Designing an antibody Fv against Autophagy-related protein 8e

The target is Autophagy-related protein 8e: MNKGSIFKMDNDFEKRKAEAGRIREKYPDRIPVIVEKAEKSEVPNIDKKKYLVPSDLTVGQFVYVIRKRIKLSAEKAIFIFVDNVLPPTGELMSSVYEDKKDEDGFLYITYSGENTFGASSI

The starting Fv, numbered sequentially along each chain: VH: QVQLVQSGAEVKKPGASVKVSCKASGYSSTSYRINWVRQAPGQGLEWMGWISFRSGRTDYAQKVQGRVTMTADTSTSTAYMDLRSLRSDDTAVYYCARMYLFLPDFGLDVWGQGTTVTVSS VL: DIVMTQTPLSLSVTPGQPASISCKSSQSIDYDSWDTVLYWYLQKPGQPPQLLIYEISERDSGVPDRFSGSGSGTDFTLKISRVEAEDVGIYYCMQNYELILTFGQGTKVEIK

Backbone model:
């Protein structure tokens, strides 16, 4: 069973790679991002998984987008993870993409109400 | 509270210039673009361009390219629109409106109160 | 520039009855089905425009659920399920493809 991503489970690798390659060629100033909720998080589900993110957006600015999309109340926290690690909020999404993109050419992001993804706190 | 407050009404003669200000408050201006939209009397909305507070980058509508300059002062969170070589058909209400820097963007979610510019001989 | 065409340009509605407004774009605005940059605004008499709907169908905060958006490709629709007196004004669709914005002509909605 593919345990990392519902999008990967629903779409085979060659189709994902072809789509990411095509979209990157056509929109080179944009980052193809897949956003999914962490498996056990109590925050609302997101209705849209696929995002074309401007390359000059910061991680913190993208967290705001997710927050608004899921209509999270102002007092509740949200965190995003790439490879189970919190990227710095000031880092550019383009830098995260080049460092952490999947072999298929998508960047996979998980959001959660908890700041420790799937592991014991250190 | 989030708001955009614009400068007051202007009366100008053809050939003059007008500079309208738009002061942002209640949010971080560096996360947004300011768009300028005008509306001639009895007419629809016409986009003029945008400016990014973060980078100072601009893009202008084709119809006003060459006559408009948009600037932003990050220290005062104020955007400016300078329209030159005014004509009578530039008579309109000029709005500023914010748009988040990102797609999917959330549209023009906050608007200024509008600034009436009247160009008459 | 992408031309946005609204129909009808004027609409007179009995209170409590539905209203429907069409908006057509002159070309695709959907980033190959990734994002569709289609918005609806209401301009009430004497006021600036206000955002109602973004990305075809997403209501902005505080917008009543009697407003709904739909569409795909180049054809989009705003529906008001039960028109109220406070819904009077001019409705505009807008697109934002590649950060060049264009508005439809507007649809004036009145109570008869």
């Amino acid at each position: 069973m593919n345990k990392g991503s519902i999008f990967k489970m629903d779409n085979d690798f060659e189709k994902r790679k072809a789509e990411a390659g095509r979209i990157r060629e056509k929109y080179p100033d944009r980052i193809p991002v897949i956003v999914e909720k962490a498996e056990k998080s109590e925050v609302p589900n997101i209705d849209k998984k696929k995002y074309l993110v401007p390359s000059d957006l910061t991680v913190g600015q993208f967290v705001y987008v997710i927050r608004k999309r899921i209509k999270l109340s102002a007092e509740k926290a949200i965190f995003i993870f790439v490879d189970n690690v919190l990227p710095p909020t000031g880092e550019l999404m383009s830098s995260v993409y080049e460092d952490k993109k999947d072999e298929d050419g998508f960047l996979y992001i998980t959001y959660s109400g908890e700041n420790t993804f799937g592991a014991s706190s250190i | 509270q989030v708001q955009l407050v614009q400068s007051g009404a202007e009366v100008k003669k053809p050939g003059a210039s007008v500079k309208v200000s738009c002061k942002a408050s209640g949010y971080s201006s560096t996360s947004y673009r300011i768009n300028w939209v005008r509306q001639a009397p009895g007419q629809g909305l016409e986009w003029m361009g945008w400016i990014s507070f973060r980078s100072g980058r601009t893009d202008y509508a084709q119809k006003v390219q060459g006559r408009v300059t948009m600037t932003a002062d990050t220290s005062t969170s104020t955007a400016y629109m300078d329209l030159r070589s005014l004509r009578s058909d530039d008579t309109a209400v000029y709005y500023c409106a914010r748009m988040y820097l990102f797609l999917p963007d959330f549209g023009l979610d906050v608007w200024g109160q509008g600034t009436t510019v009247t160009v008459s001989s | 520039d992408i031309v946005m065409t609204q129909t009808p340009l004027s609409l007179s509605v009995t209170p409590g009855q539905p209203a429907s407004i069409s908006c057509k774009s002159s070309q695709s605005i959907d980033y190959d089905s990734w994002d569709t940059v289609l918005y609806w605004y209401l301009q009430k008499p004497g006021q600036p425009p206000q955002l109602l709907i973004y990305e075809i169908s997403e209501r902005d905060s505080g917008v009543p659920d009697r407003f709904s958006g739909s569409g795909s490709g180049t054809d989009f629709t705003l529906k008001i399920s039960r028109v109220e007196a406070e819904d009077v004004g001019i409705y505009y669709c807008m697109q934002n493809y590649e950060l060049i914005l264009t508005f439809g002509q507007g649809t004036k909605v009145e109570i008869k």

Every structure and every change in binding described here is a computer prediction, not a measurement.

What happens with heavy-chain F106V + light-chain D35I, when the phenylalanine rests against target Tyr64, Val65 and Lys68 and the aspartate pairs with target Lys48? Predicted affinity is lower, so the start remains the baseline. The variant cannot be placed reliably, but losing an aromatic surface and a charge pair is a plausible cause.

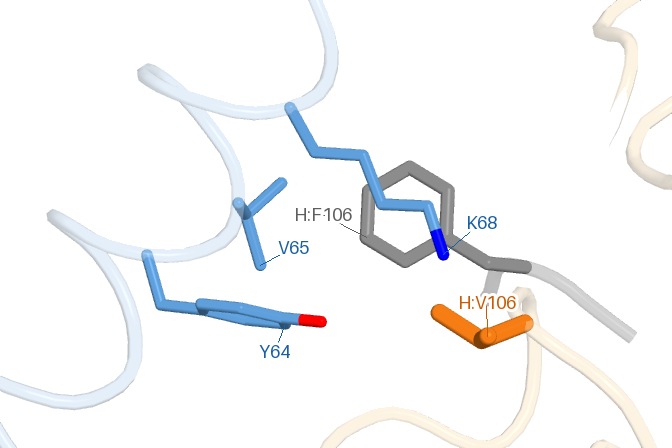
Heavy-chain F106V beside target Tyr64, Val65 and Lys68, with the old side chain gray, the new one orange and the target blue. Throughout, dashed lines are the polar contacts of just the one model drawn; the description keeps to bonds found in a majority of the models.

Heavy-chain Phe102 lies in a hydrophobic patch around target Val53, Phe62 and Val65, while light-chain Tyr31 hydrogen-bonds to target Arg30. How does heavy-chain F102L+F106G + light-chain Y31L fare? Computed binding goes down sharply, and the swaps are dropped. No dependable structure emerges, though removing these rings probably strips away much of the packing.

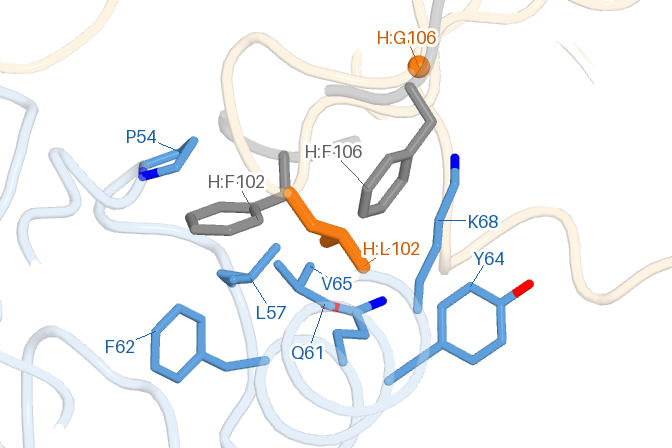
Heavy-chain F102L+F106G with target Pro54, Phe62, Tyr64 and Val65.

What about heavy-chain P104E + light-chain S33G+D35G? The proline only grazes the target, the serine has no stable contact, and the aspartate pairs with target Lys48. The modelled interface improves, and this becomes the baseline. Heavy-chain Glu104 forms a salt bridge with target Arg30, heavy-chain Phe102 reaches target Leu52, and light-chain Trp34 reaches target Ile34. The new charge pair may help, and the glycines, which hardly meet the target, may let the tryptophan between them settle deeper.

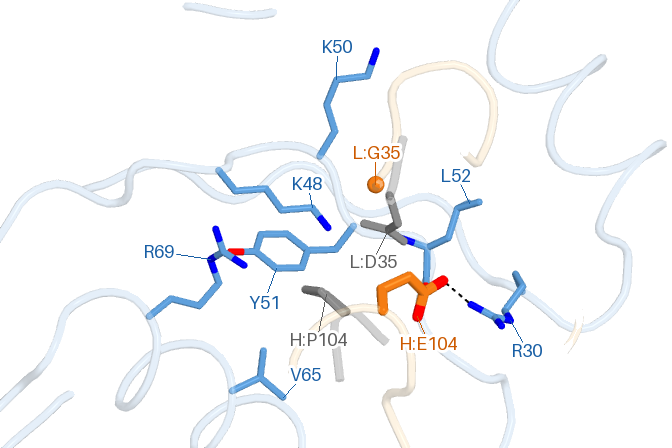
Heavy-chain P104E + light-chain D35G with target Arg30, Lys48 and Tyr51.

What do tryptophans bring in heavy-chain F102W+E104W + light-chain G33W? They replace the ring in the hydrophobic patch, the partner of target Arg30 and a glycine skimming target Lys50. Predicted affinity is much lower, and the baseline stands. Without a trustworthy structure, crowding and the lost salt bridge are only suspects.

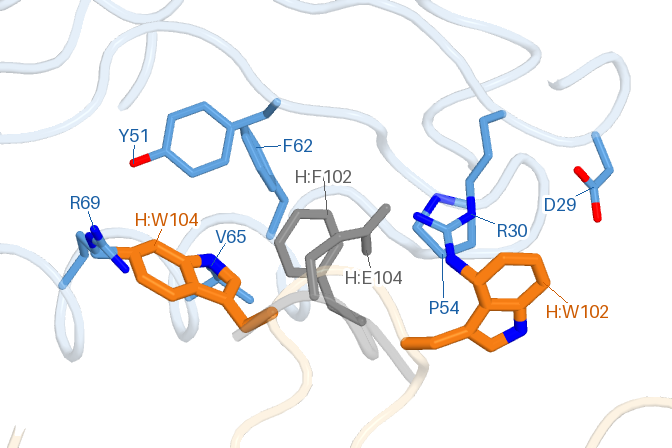
Heavy-chain F102W+E104W with target Arg30, Tyr51, Pro54 and Phe62.

Heavy-chain Tyr100 hydrogen-bonds to the backbone of target Gln61 and lies against target Tyr64 and Val65. What follows from heavy-chain Y100E + light-chain E58D+R59Y+D60E, where light-chain Glu58 pairs with target Arg69 and the other two sit at the fringe? Computed binding goes down, so nothing is kept. Heavy-chain Glu100 finds a salt bridge with target Lys68, and light-chain Asp58 preserves the one with target Arg69. The added charge pair apparently cannot repay the tyrosine's packing and hydrogen bond.

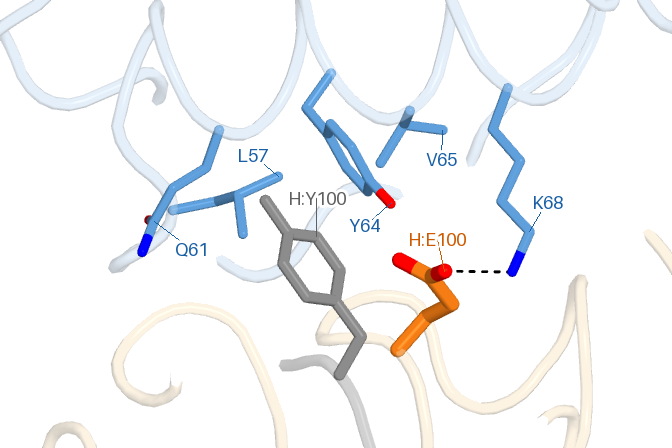
Heavy-chain Y100E with target Gln61, Tyr64, Val65 and Lys68.

Light-chain Trp34 fills a pocket lined by target Ile23, Pro32, Ile34, Leu52 and Phe106 and hydrogen-bonds to target Glu19, while heavy-chain Ser31 hydrogen-bonds to target Gln61. How does heavy-chain S31T + light-chain W34H turn out? The modelled interface deteriorates, leaving the baseline unchanged. Histidine keeps the bond to target Glu19 but no longer reaches target Pro32, Ile34 or Tyr51, and threonine touches target Gln61 without bonding. An underfilled pocket is a likely cost, though either swap could contribute.

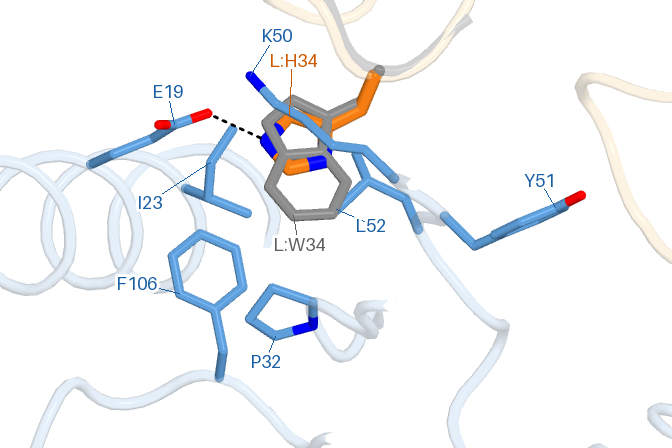
Light-chain W34H among target Glu19, Ile23, Pro32, Leu52 and Phe106.

What comes of light-chain V37P+E98R, when the valine has no lasting contact and the glutamate just brushes target Tyr27? Predicted affinity is higher, and both swaps join the baseline. Light-chain Arg98 lies against target Tyr27, which also gains a hydrogen bond from light-chain Asp32. Arginine's flat, charged tip suits an aromatic neighbour, and the proline, still off the target, may help by shaping its loop.

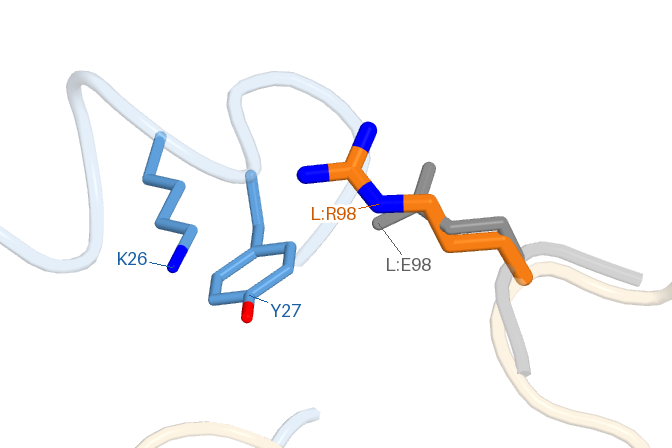
Light-chain E98R near target Lys26 and Tyr27.

This round tries heavy-chain S31Y+L103E, replacing the serine bonded to target Gln61 and a leucine that now has no regular partner. Which way does it go? Computed binding goes down, and the pair is set aside. Heavy-chain Glu103 forms a salt bridge with target Arg30, while the tyrosine leans on target Gln61 without a hydrogen bond. That loss, also seen with threonine, may outweigh the new bridge.

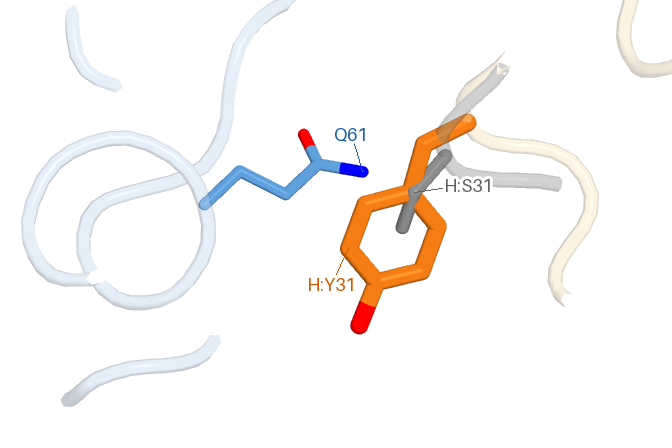
Heavy-chain S31Y beside target Gln61.

And what of heavy-chain R33Y+S55N+L103E+D105Y? Of the old residues, only the aspartate engages the target, through salt bridges to its Lys48 and Arg69. The modelled interface improves, and all four swaps carry forward. Heavy-chain Tyr105 settles against target Tyr51 and Val65, and heavy-chain Glu103 joins Glu104 at target Arg30. The asparagine only skims target Asp56, and heavy-chain Tyr33 stays off the target. Wider hydrophobic cover and a second acid at the arginine could explain the gain, but no swap is tested alone.

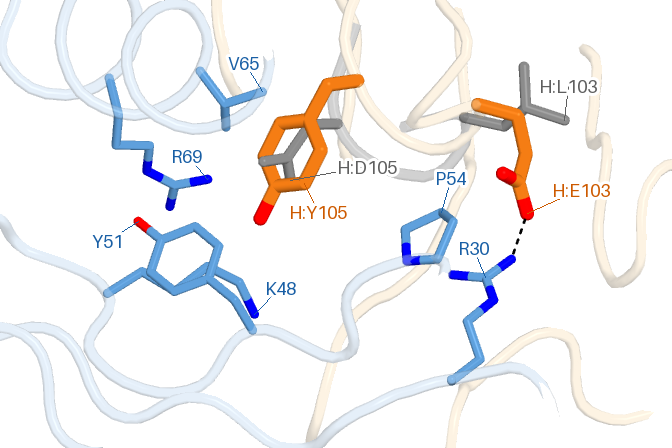
Heavy-chain L103E+D105Y with target Arg30, Lys48, Tyr51, Val65 and Arg69.

How do aliphatic side chains do in heavy-chain Y32M+Y100I? The first tyrosine now only grazes target Tyr64, whereas the second spans target Gln61, Tyr64 and Val65. Predicted affinity is lower, so the baseline holds. Methionine finds no stable contact, isoleucine retains only target Tyr64, and heavy-chain Phe102 loses target Phe62. Isoleucine probably lacks the reach this site needs, and its side chain cannot hydrogen-bond.

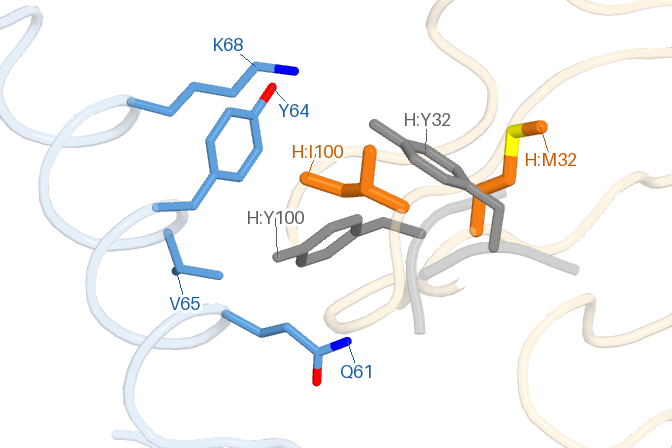
Heavy-chain Y32M+Y100I with target Gln61, Tyr64 and Val65.

What should we expect from heavy-chain Y32W+L101I+Y105R + light-chain G33I? Heavy-chain Tyr105 covers target Tyr51 and Val65, and the other three make only glancing contact. Computed binding goes down steeply, and the variant is discarded. Its placement is too uncertain for contacts to explain this. Arginine may be unwelcome near target Lys48 and Arg69, and isoleucine may distort the loop carrying light-chain Trp34.

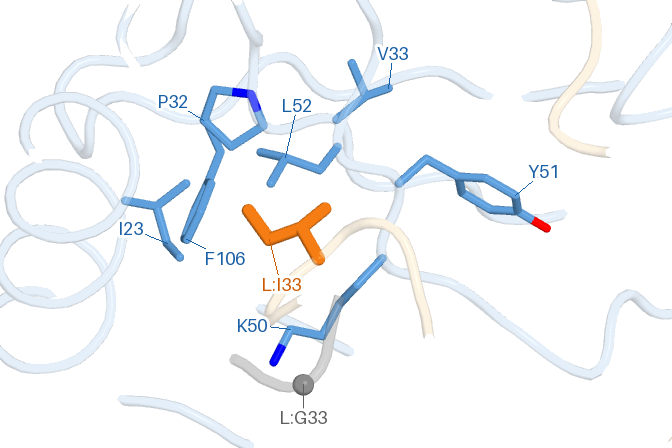
Light-chain G33I, laid onto the earlier design's pose, near target Ile23, Lys50 and Leu52.

Suppose one ring loses a hydroxyl and another gains one, in heavy-chain Y100F+F102Y + light-chain Y97I. What happens, given that the old tyrosines bond to target Gln61 and Tyr27 and the phenylalanine fills the hydrophobic patch? The modelled interface deteriorates, and the baseline stays. Both hydrogen bonds vanish. Heavy-chain Phe100 still packs broadly, but heavy-chain Tyr102 holds only target Pro54, suggesting that a hydroxyl is hard to bury there.

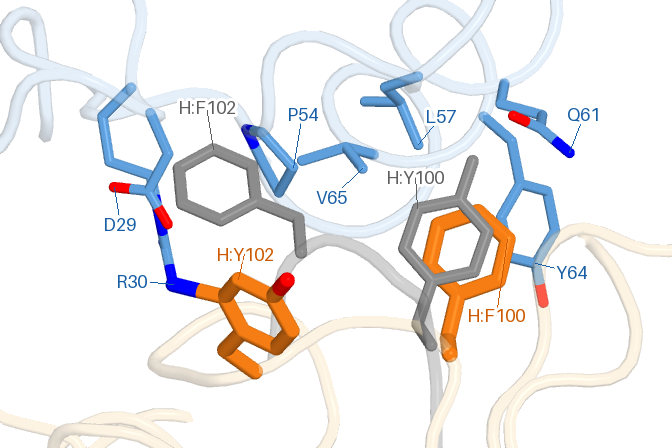
Heavy-chain Y100F+F102Y, with the old binder laid onto the new pose, near target Pro54, Leu57, Gln61 and Tyr64.

Where does heavy-chain F102W + light-chain Y31P lead? The phenylalanine occupies that same patch, and the tyrosine touches target Tyr27 and Leu52 while bonding to target Arg30. Predicted affinity is far lower, and neither swap is kept. Tryptophan retains the phenylalanine's contacts and adds a hydrogen bond to the backbone of target Leu52. Proline, however, merely brushes target Lys26, and light-chain Arg98 leaves target Tyr27, so the light-chain swap is the likelier cause.

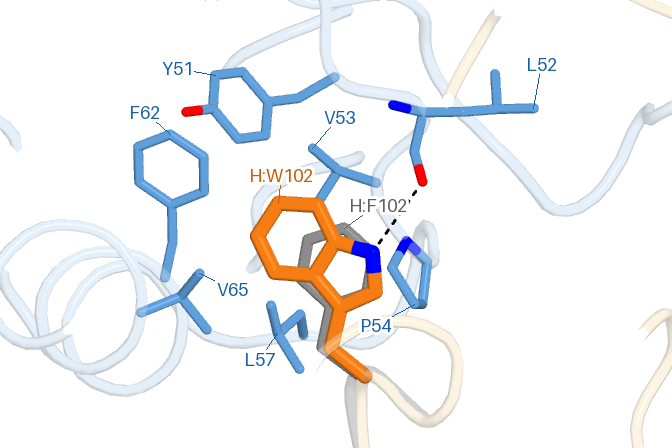
Heavy-chain F102W among target Tyr51, Leu52, Val53, Phe62 and Val65.

What is the effect of heavy-chain Y100L + light-chain D32A+Y97I+R98M? The heavy-chain tyrosine spans target Gln61, Tyr64 and Val65, all three light-chain residues meet target Tyr27, and the aspartate also pairs with target Lys26. The modelled interface deteriorates greatly, so the baseline is retained. Leucine keeps only target Tyr64, the new light-chain residues make little or no contact, and light-chain Tyr31 loses its bond to target Arg30. Weakening two regions at once probably explains the size of the drop.

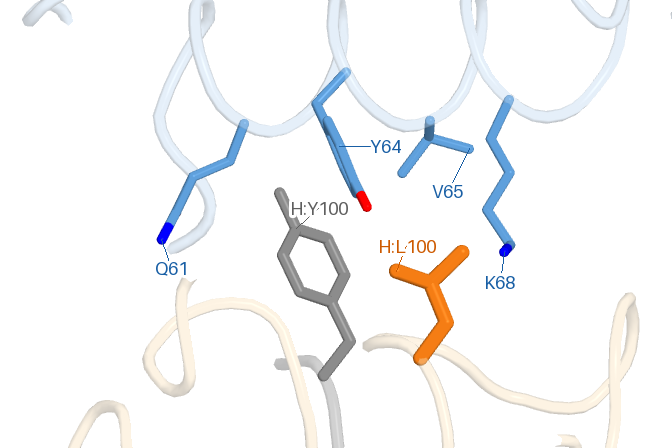
Heavy-chain Y100L with target Gln61, Tyr64, Val65 and Lys68.

The best design comes from round nine, with predicted affinity far higher than at the start. It carries heavy-chain R33Y+S55N+L103E+P104E+D105Y and light-chain S33G+D35G+V37P+E98R: VH: QVQLVQSGAEVKKPGASVKVSCKASGYSSTSYYINWVRQAPGQGLEWMGWISFRNGRTDYAQKVQGRVTMTADTSTSTAYMDLRSLRSDDTAVYYCARMYLFEEYFGLDVWGQGTTVTVSS VL: DIVMTQTPLSLSVTPGQPASISCKSSQSIDYDGWGTPLYWYLQKPGQPPQLLIYEISERDSGVPDRFSGSGSGTDFTLKISRVEAEDVGIYYCMQNYRLILTFGQGTKVEIK

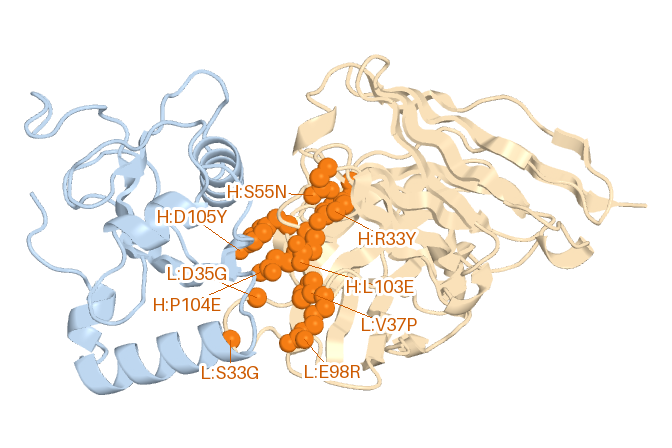
The final complex, with the target pale blue, the binder pale orange and side chains that differ from the start as orange spheres.

So what does this target want? Because the swaps come in groups, each position's role is an inference, but the predictions favor aromatic anchors. Light-chain Trp34 fills the pocket by target Ile23 and Leu52, and heavy-chain Phe102 occupies the patch by target Val53 and Phe62, where tryptophan can also fit. Heavy-chain Tyr100, Tyr105 and Phe106 extend the cover over target Tyr51, Tyr64 and Val65.

Around these anchors, the predictions favor acids at heavy-chain 103 and 104 facing target Arg30, hydroxyls at heavy-chain 31 and 100 for target Gln61, and light-chain Tyr31, Asp32, Tyr97 and Arg98 gathered around target Tyr27. The best model also pairs heavy-chain Arg54 with target Asp56, and light-chain Glu58 with target Arg69 and Lys71. The predictions argue against shrinking the aromatic anchors, adding a hydroxyl at heavy-chain 102, putting bulk in place of light-chain Gly33, or removing the polar partners of target Tyr27 and Arg30.